The nanobody described here covers a largely helical surface of an acyl carrier protein from Actinomycetes, where glutamates lie beside a few hydrophobic side chains and an arginine. All structures and binding outcomes that follow are computed, not measured.

Target sequence: MKELTLDGLKDALRTAAGEAETLEDGSIDLLEVPFSDLGYDSLAVMETTAQVERMFGVELPEEETAELETPREYLEFVNARLGQSAQGQNA

Starting nanobody: QVQLVESGGGLVQAGGSLRLSCAASRRGVSILAMAWFRQAPGKEREFVAKIKWSSGRTTYGDSVKGRFTISRDKGKNTVYLQMDSLKPEDTAVYYCAARTVSSPSLDEDDFDYWGQGTQVTVSS

This is the structural model for those sequences.
Amino acid sequence: MKELTLDGLKDALRTAAGEAETLEDGSIDLLEVPFSDLGYDSLAVMETTAQVERMFGVELPEEETAELETPREYLEFVNARLGQSAQGQNA
Amino acid sequence: QVQLVESGGGLVQAGGSLRLSCAASRRGVSILAMAWFRQAPGKEREFVAKIKWSSGRTTYGDSVKGRFTISRDKGKNTVYLQMDSLKPEDTAVYYCAARTVSSPSLDEDDFDYWGQGTQVTVSS
Repeated sequence: MKELTLDGLKDALRTAAGEAETLEDGSIDLLEVPFSDLGYDSLAVMETTAQVERMFGVELPEEETAELETPREYLEFVNARLGQSAQGQNA
Repeated sequence: QVQLVESGGGLVQAGGSLRLSCAASRRGVSILAMAWFRQAPGKEREFVAKIKWSSGRTTYGDSVKGRFTISRDKGKNTVYLQMDSLKPEDTAVYYCAARTVSSPSLDEDDFDYWGQGTQVTVSS
């Protein structure tokens, strides 16, 4: 419900910066592959972050999102912030 | 979820050098930054140095610029503080701190995890 999933992140990356073949390769463990090796640069991640902020109504500081190398780190970061915003839910 | 263990403290004469280490053990949570703070008796805790974990970008407190160097080894989950040209006023307990992706604060200078500290004593 109030959680960014890997599929949600993939959709946000596609919307912000276009399709990379590596996103659709089922043999790649996307969680551990750096964004740069997936074909996404810092601008792509920045635009994805802006989309995620709008989707969830959450603040994601650029100084810290720029330091996230992998989808796993990104998802953990975002979902921690969503848990903080959703206080009183299952958090 | 993160435990921090400092080592390398001790007694050293003014003008000497010490190297502190801080090993981080973590349970599935990523580190955003690590830092060193220090506190002398009767004084407030003072920021010493910070390193952004991914980029390696560093920030230093004014009192230590040019004398101290923070570095990290990502493979060992360890941060170091090389302290050169030590002065008696550097005498303090030095604390390692970490900020993680799961930090509850939005302030990047708020650190979630702290070590127990290691004593550095600089004699004149």

Residues are numbered sequentially along each chain, without an antibody numbering scheme. Every mutation is in the nanobody, and each variant is made from, and compared with, the best design so far.

## Variant 1

V101L/P104S is predicted to weaken binding greatly. In the starting CDR3, Val101 rests against target Glu76 and Phe77, while the backbones of Val101 and Pro104 hydrogen-bond to target Arg81 and Gln84, respectively. The variant has no reliable docked position. Leucine may fit poorly, or losing proline may loosen the loop.

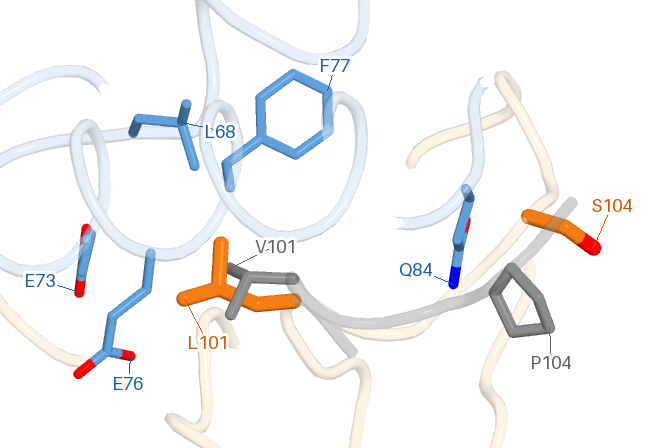
V101L/P104S near target Glu76, Phe77 and Gln84, with old side chains in gray, new ones in orange and target residues in blue. Dashes in these pictures mark polar contacts in a single prediction; some don't hold up in repeat predictions, and the text doesn't count them.

## Variant 2

With S103I/E108Q, predicted binding is weaker. In CDR3, the Ser103 backbone bonds to target Arg81, and Glu108 lies against the like-charged target Glu64. Glutamine should ease that repulsion, yet the model cannot place the variant with confidence. Any benefit may be outweighed by the bulky isoleucine.

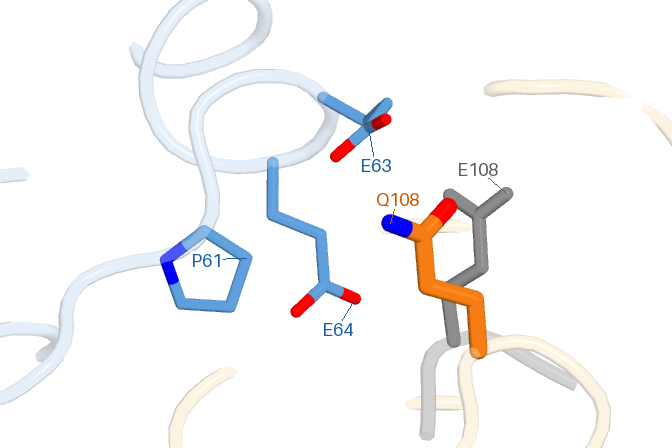
E108Q, laid onto the earlier design's pose, beside target Pro61, Glu63 and Glu64.

## Variant 3

V101L/S102R is a much poorer predicted binder. It replaces the valine that meets target Phe77 and puts a long cation in place of Ser102, which only grazes target Ala80 and Gln84. No dependable complex emerges. Repulsion from target Arg81 is possible, but Leu101 could equally be responsible.

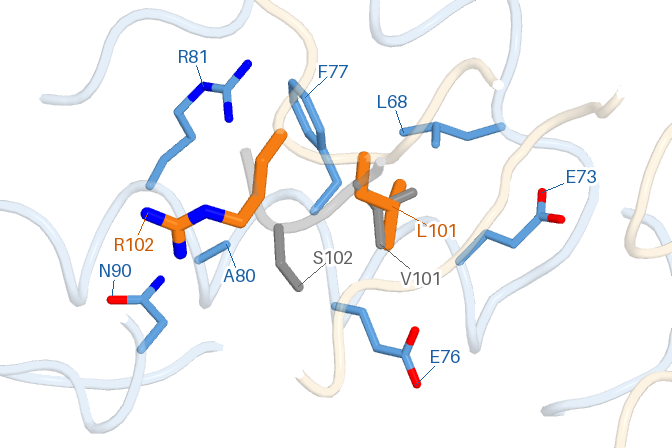
V101L/S102R with target Glu76, Phe77, Ala80 and Arg81.

## Variant 4

V101F/S102Y is expected to reduce affinity sharply. Adjacent aromatic rings replace small side chains where CDR3 approaches target Phe77 and Ala80, and the binding mode becomes uncertain. Crowding is a plausible cause, and the starting design remains the best so far.

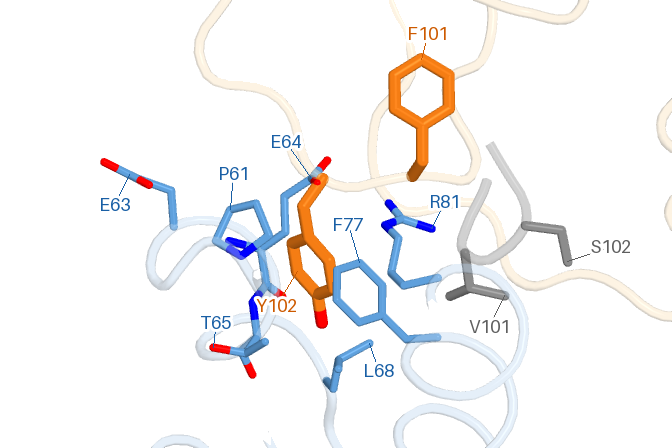
V101F/S102Y, laid onto the earlier design's pose, with target residues including Leu68, Phe77 and Arg81.

## Variant 5

S54R is predicted to strengthen binding. Ser54 in CDR2 hydrogen-bonds to target Glu69 and the backbone of target Glu67. Arginine keeps the backbone contact, reaches the backbone of target Ala66 and forms a salt bridge with Glu69. These gains apparently outweigh the loss of bonds from nanobody Lys52, Ser55 and Lys74 to target Glu63, Glu67 and Glu69, respectively. Arg54 is carried forward.

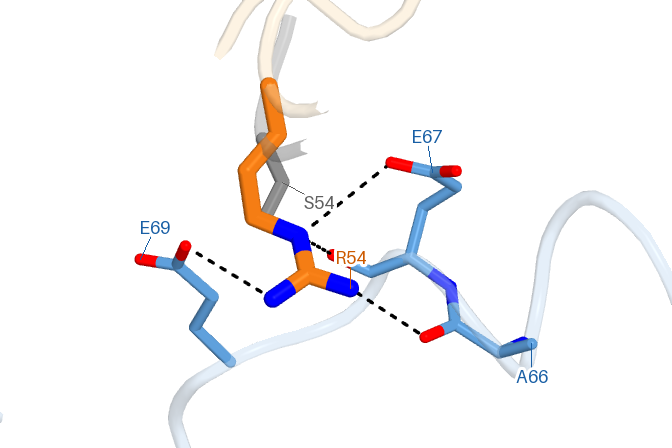
S54R beside target Ala66, Glu67 and Glu69.

## Variant 6

G28R/S105G is far less likely to bind, by the model. Gly28 in CDR1 has no consistent contact with the target, whereas the Ser105 backbone in CDR3 bonds to target Arg81. The variant cannot be placed reliably. Removing one glycine and adding another could alter both loops, though the contacts do not settle the cause.

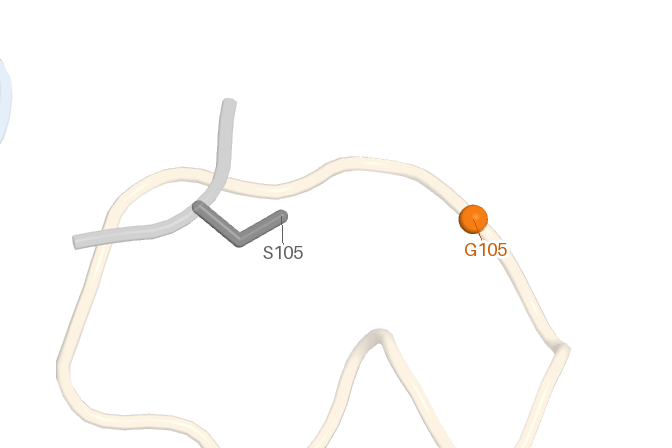
S105G, laid onto the earlier design's pose, with no target residue close enough to be drawn.

## Variant 7

L32I/P104F is a poorer predicted binder. Leu32 in CDR1 leans on target Phe77, and Pro104 now only brushes target Ala80, Arg81 and Gln84. Isoleucine moves the side-chain branch toward the backbone, while phenylalanine removes proline's constraint. Either change might explain why the docking becomes uncertain.

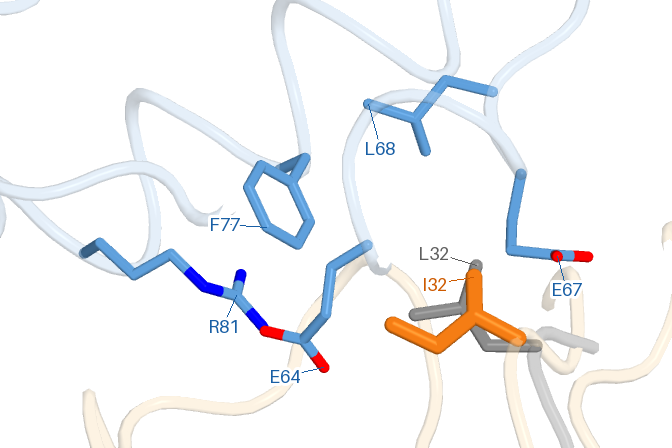
L32I with target Glu64, Leu68 and Phe77.

## Variant 8

Predicted binding is much weaker with G28T/R54K, and no well-defined complex remains. Lysine retains the charge that pairs with target Glu69, but lacks the broad guanidinium group suited to bonding with the target backbone at Ala66 and Glu67. Threonine may also restrict CDR1 at the non-contacting position 28, so the effects cannot be separated.

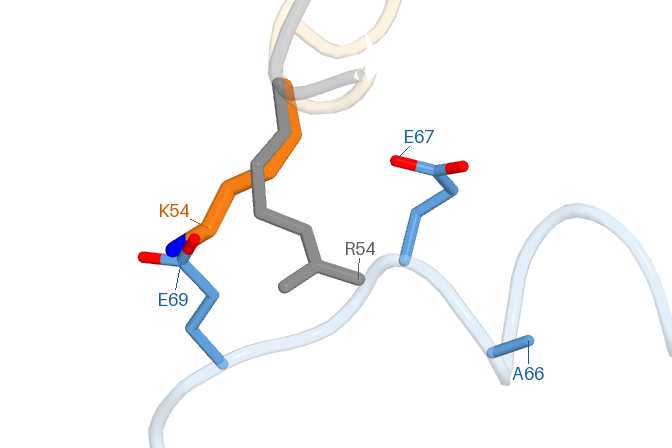
R54K, laid onto the earlier design's pose, beside target Ala66, Glu67 and Glu69.

## Variant 9

S30F/L32R is expected to reduce affinity greatly. Within CDR1, phenylalanine removes the hydroxyl available for Ser30's hydrogen bond to target Glu73, and arginine puts a charge where leucine meets target Phe77. The model finds no convincing arrangement, perhaps because neither replacement matches the chemistry facing it.

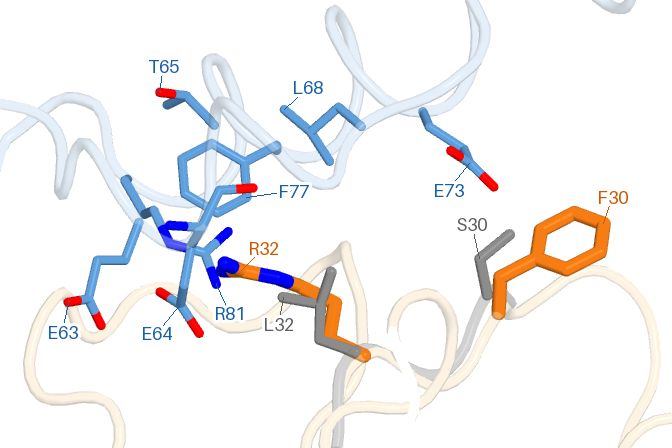
S30F/L32R, laid onto the earlier design's pose, near target Glu64, Glu73 and Phe77.

## Variant 10

R54S/V101L is predicted to weaken binding severely. Restoring serine gives up the salt bridge to target Glu69, and leucine replaces the valine beside target Glu76. This variant differs from the starting design only at position 101, yet lacks its defined binding mode. That implicates leucine, whose longer reach and different branching may not suit the site.

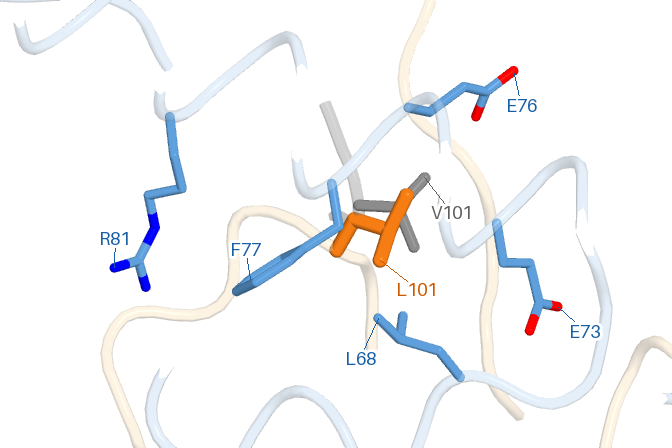
V101L among target Leu68, Glu73, Glu76, Phe77 and Arg81.

## Variant 11

S102Y alone makes a far poorer predicted binder. Ser102 only skims target Glu76, Ala80 and Arg81, but tyrosine here leaves the complex unresolved. A light contact need not mean spare room: the ring may disturb the way CDR3 sits. The S54R design is still the best so far.

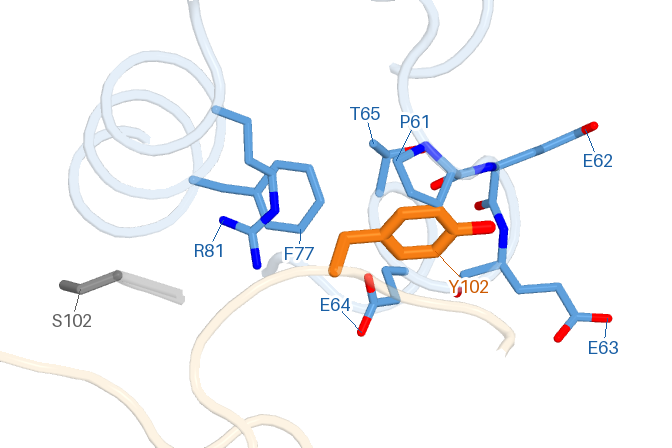
S102Y, laid onto the earlier design's pose, with target residues including Glu64, Phe77 and Arg81.

## Variant 12

K52Y/R54S is expected to enhance affinity. In CDR2, Lys52 makes only glancing contact with target Glu63 and Glu67, whereas tyrosine lies against Glu67. Ser54 trades arginine's salt bridge for a hydrogen bond to target Glu69. Nanobody Leu32 gains packing against target Glu64 and Glu67, and the Ser55 backbone bonds to Glu67 again.

Tyr52 is now the only difference from the start, so it accounts for the predicted gain over that design, probably by offering a broad surface to the glutamate's carbon chain. This variant becomes the best design so far.

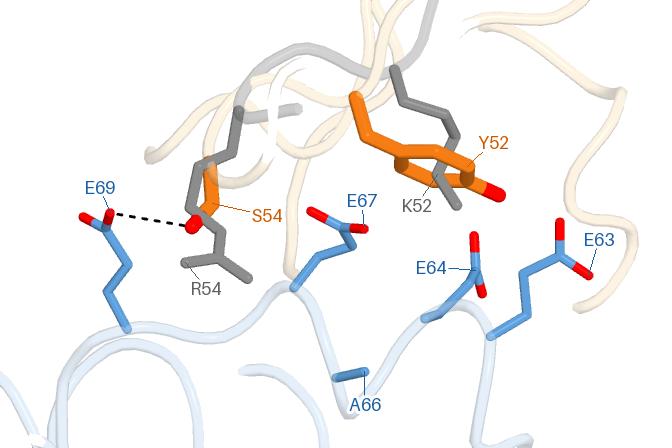
K52Y/R54S near target Glu63, Glu64, Glu67 and Glu69.

## Variant 13

V101F is less likely to bind, by the model. Val101 nestles among target Leu68, Glu73, Glu76 and Phe77. Phenylalanine loses Glu76, although its backbone bonds to target Arg81. Nanobody Arg99 gains packing against target Glu64, but Ser30 and Ser54 lose theirs against target Glu73 and Glu67. The ring seems to be accommodated only by shifting the interface, so valine stays.

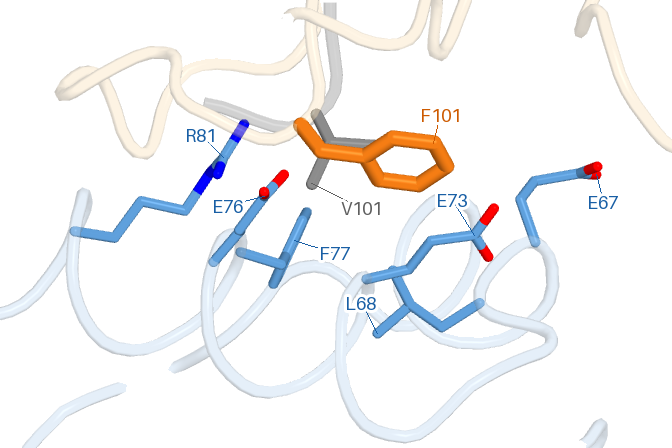
V101F among target Leu68, Glu73, Glu76 and Phe77.

## Variant 14

With S103G/E108T, predicted binding is stronger. Ser103 has no persistent contact at this stage, whereas the Gly103 backbone bonds to target Arg81. Threonine removes a negative charge near target Glu63 and Glu64, and fits against both and target Pro61. Nanobody Lys50 gains a salt bridge to Glu63, and Tyr52 hydrogen-bonds to Glu63 and Glu64, though Ser30, Leu32 and Ser54 lose some packing.

Backbone freedom and reduced repulsion may both help, but their shares are unknown. Both mutations are kept.

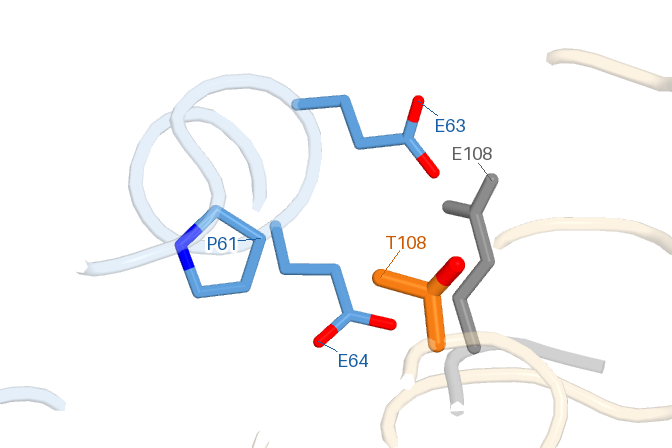
E108T beside target Pro61, Glu63 and Glu64.

## Variant 15

G103W is predicted to weaken binding drastically. The largest side chain replaces a glycine whose backbone bonds to target Arg81, and no trustworthy docking remains. Position 103 probably needs to stay small, a reading consistent with the earlier isoleucine variant.

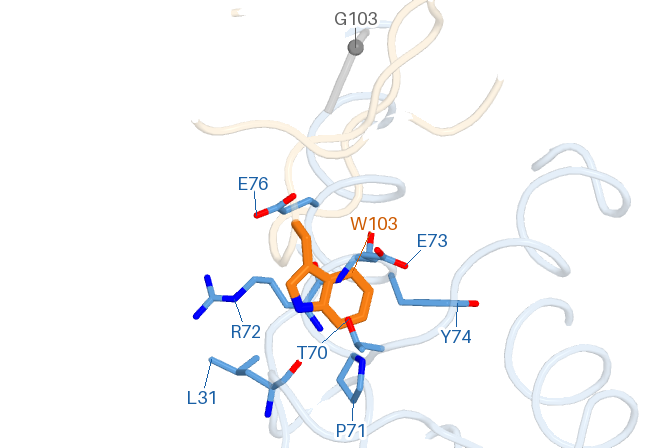
G103W, laid onto the earlier design's pose, near target Arg72, Glu73 and Glu76.

## Variant 16

S105G is expected to reduce affinity. Glycine preserves the backbone bond to target Arg81 and adds one to target Gln84. Nanobody Thr108 gains a hydrogen bond to target Glu63 and Ser54 regains packing on target Glu67, but the Thr100 backbone lets go of Arg81. The contacts alone do not explain the decline; another glycine may make CDR3 too flexible.

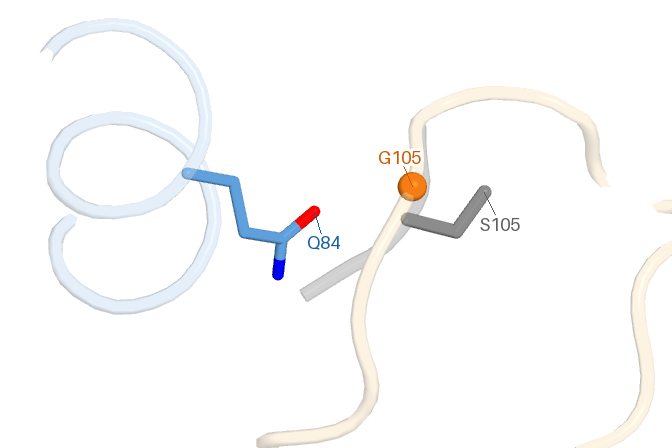
S105G near target Gln84.

## Variant 17

S30Q/S105R is much less likely to bind, by the model. Glutamine lengthens a CDR1 residue that just grazes target Glu73, while arginine adds a positive charge where the Ser105 backbone bonds to target Arg81. The variant has no secure placement. Repulsion or crowding could be responsible, but neither mutation is tested alone.

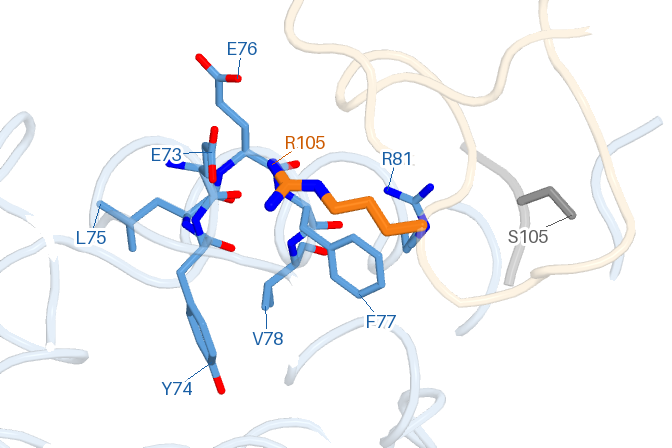
S105R, laid onto the earlier design's pose, near target Glu76, Phe77 and Arg81.

## What the predictions favor

The best design overall is variant 14, which carries K52Y/S103G/E108T relative to the start. Its predicted binding is much stronger than that of the starting nanobody, and its interface is modelled with confidence.

Final nanobody: QVQLVESGGGLVQAGGSLRLSCAASRRGVSILAMAWFRQAPGKEREFVAKIYWSSGRTTYGDSVKGRFTISRDKGKNTVYLQMDSLKPEDTAVYYCAARTVSGPSLDTDDFDYWGQGTQVTVSS

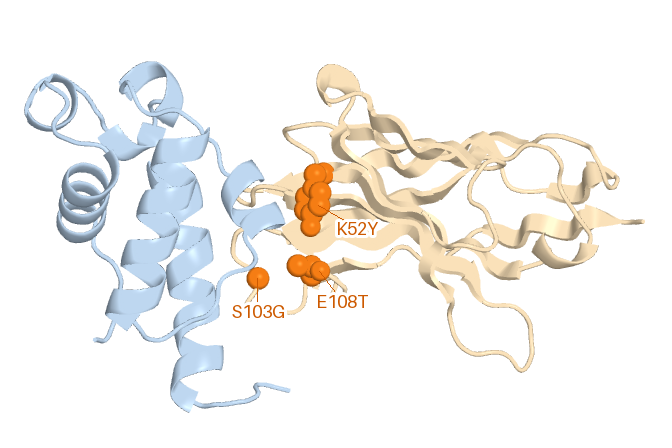
The final complex, with the target in pale blue, the nanobody in pale orange and side chains that differ from the start as orange spheres.

Along the target's acidic stretch, the predictions favor cations and hydrogen-bond donors. Nanobody Lys50, Arg99 and Arg57 form salt bridges with target Glu63, Glu64 and Glu67, respectively. Tyr52 adds both an aromatic surface and a hydroxyl there, while Ser55 and Ser54 bond to target Glu67 and Glu69. Arginine at 54 is also favorable in the starting background, but is untested with Tyr52. At 108, the preferred design has a small, neutral threonine in place of an acid.

The target's hydrophobic residues are met by aliphatic side chains: Leu32 on target Phe77, Val101 on target Leu68 and Phe77, and Leu106 on target Val58 and Leu60. Valine is preferred to both leucine and phenylalanine at 101.

Target Arg81 is held by the CDR3 backbone at Thr100, Val101, Gly103 and Ser105. The predictions favor keeping this loop's side chains compact, with serine at 102 and 105 and glycine at 103, and avoiding bulky rings at 102 or 103 and a further glycine at 105.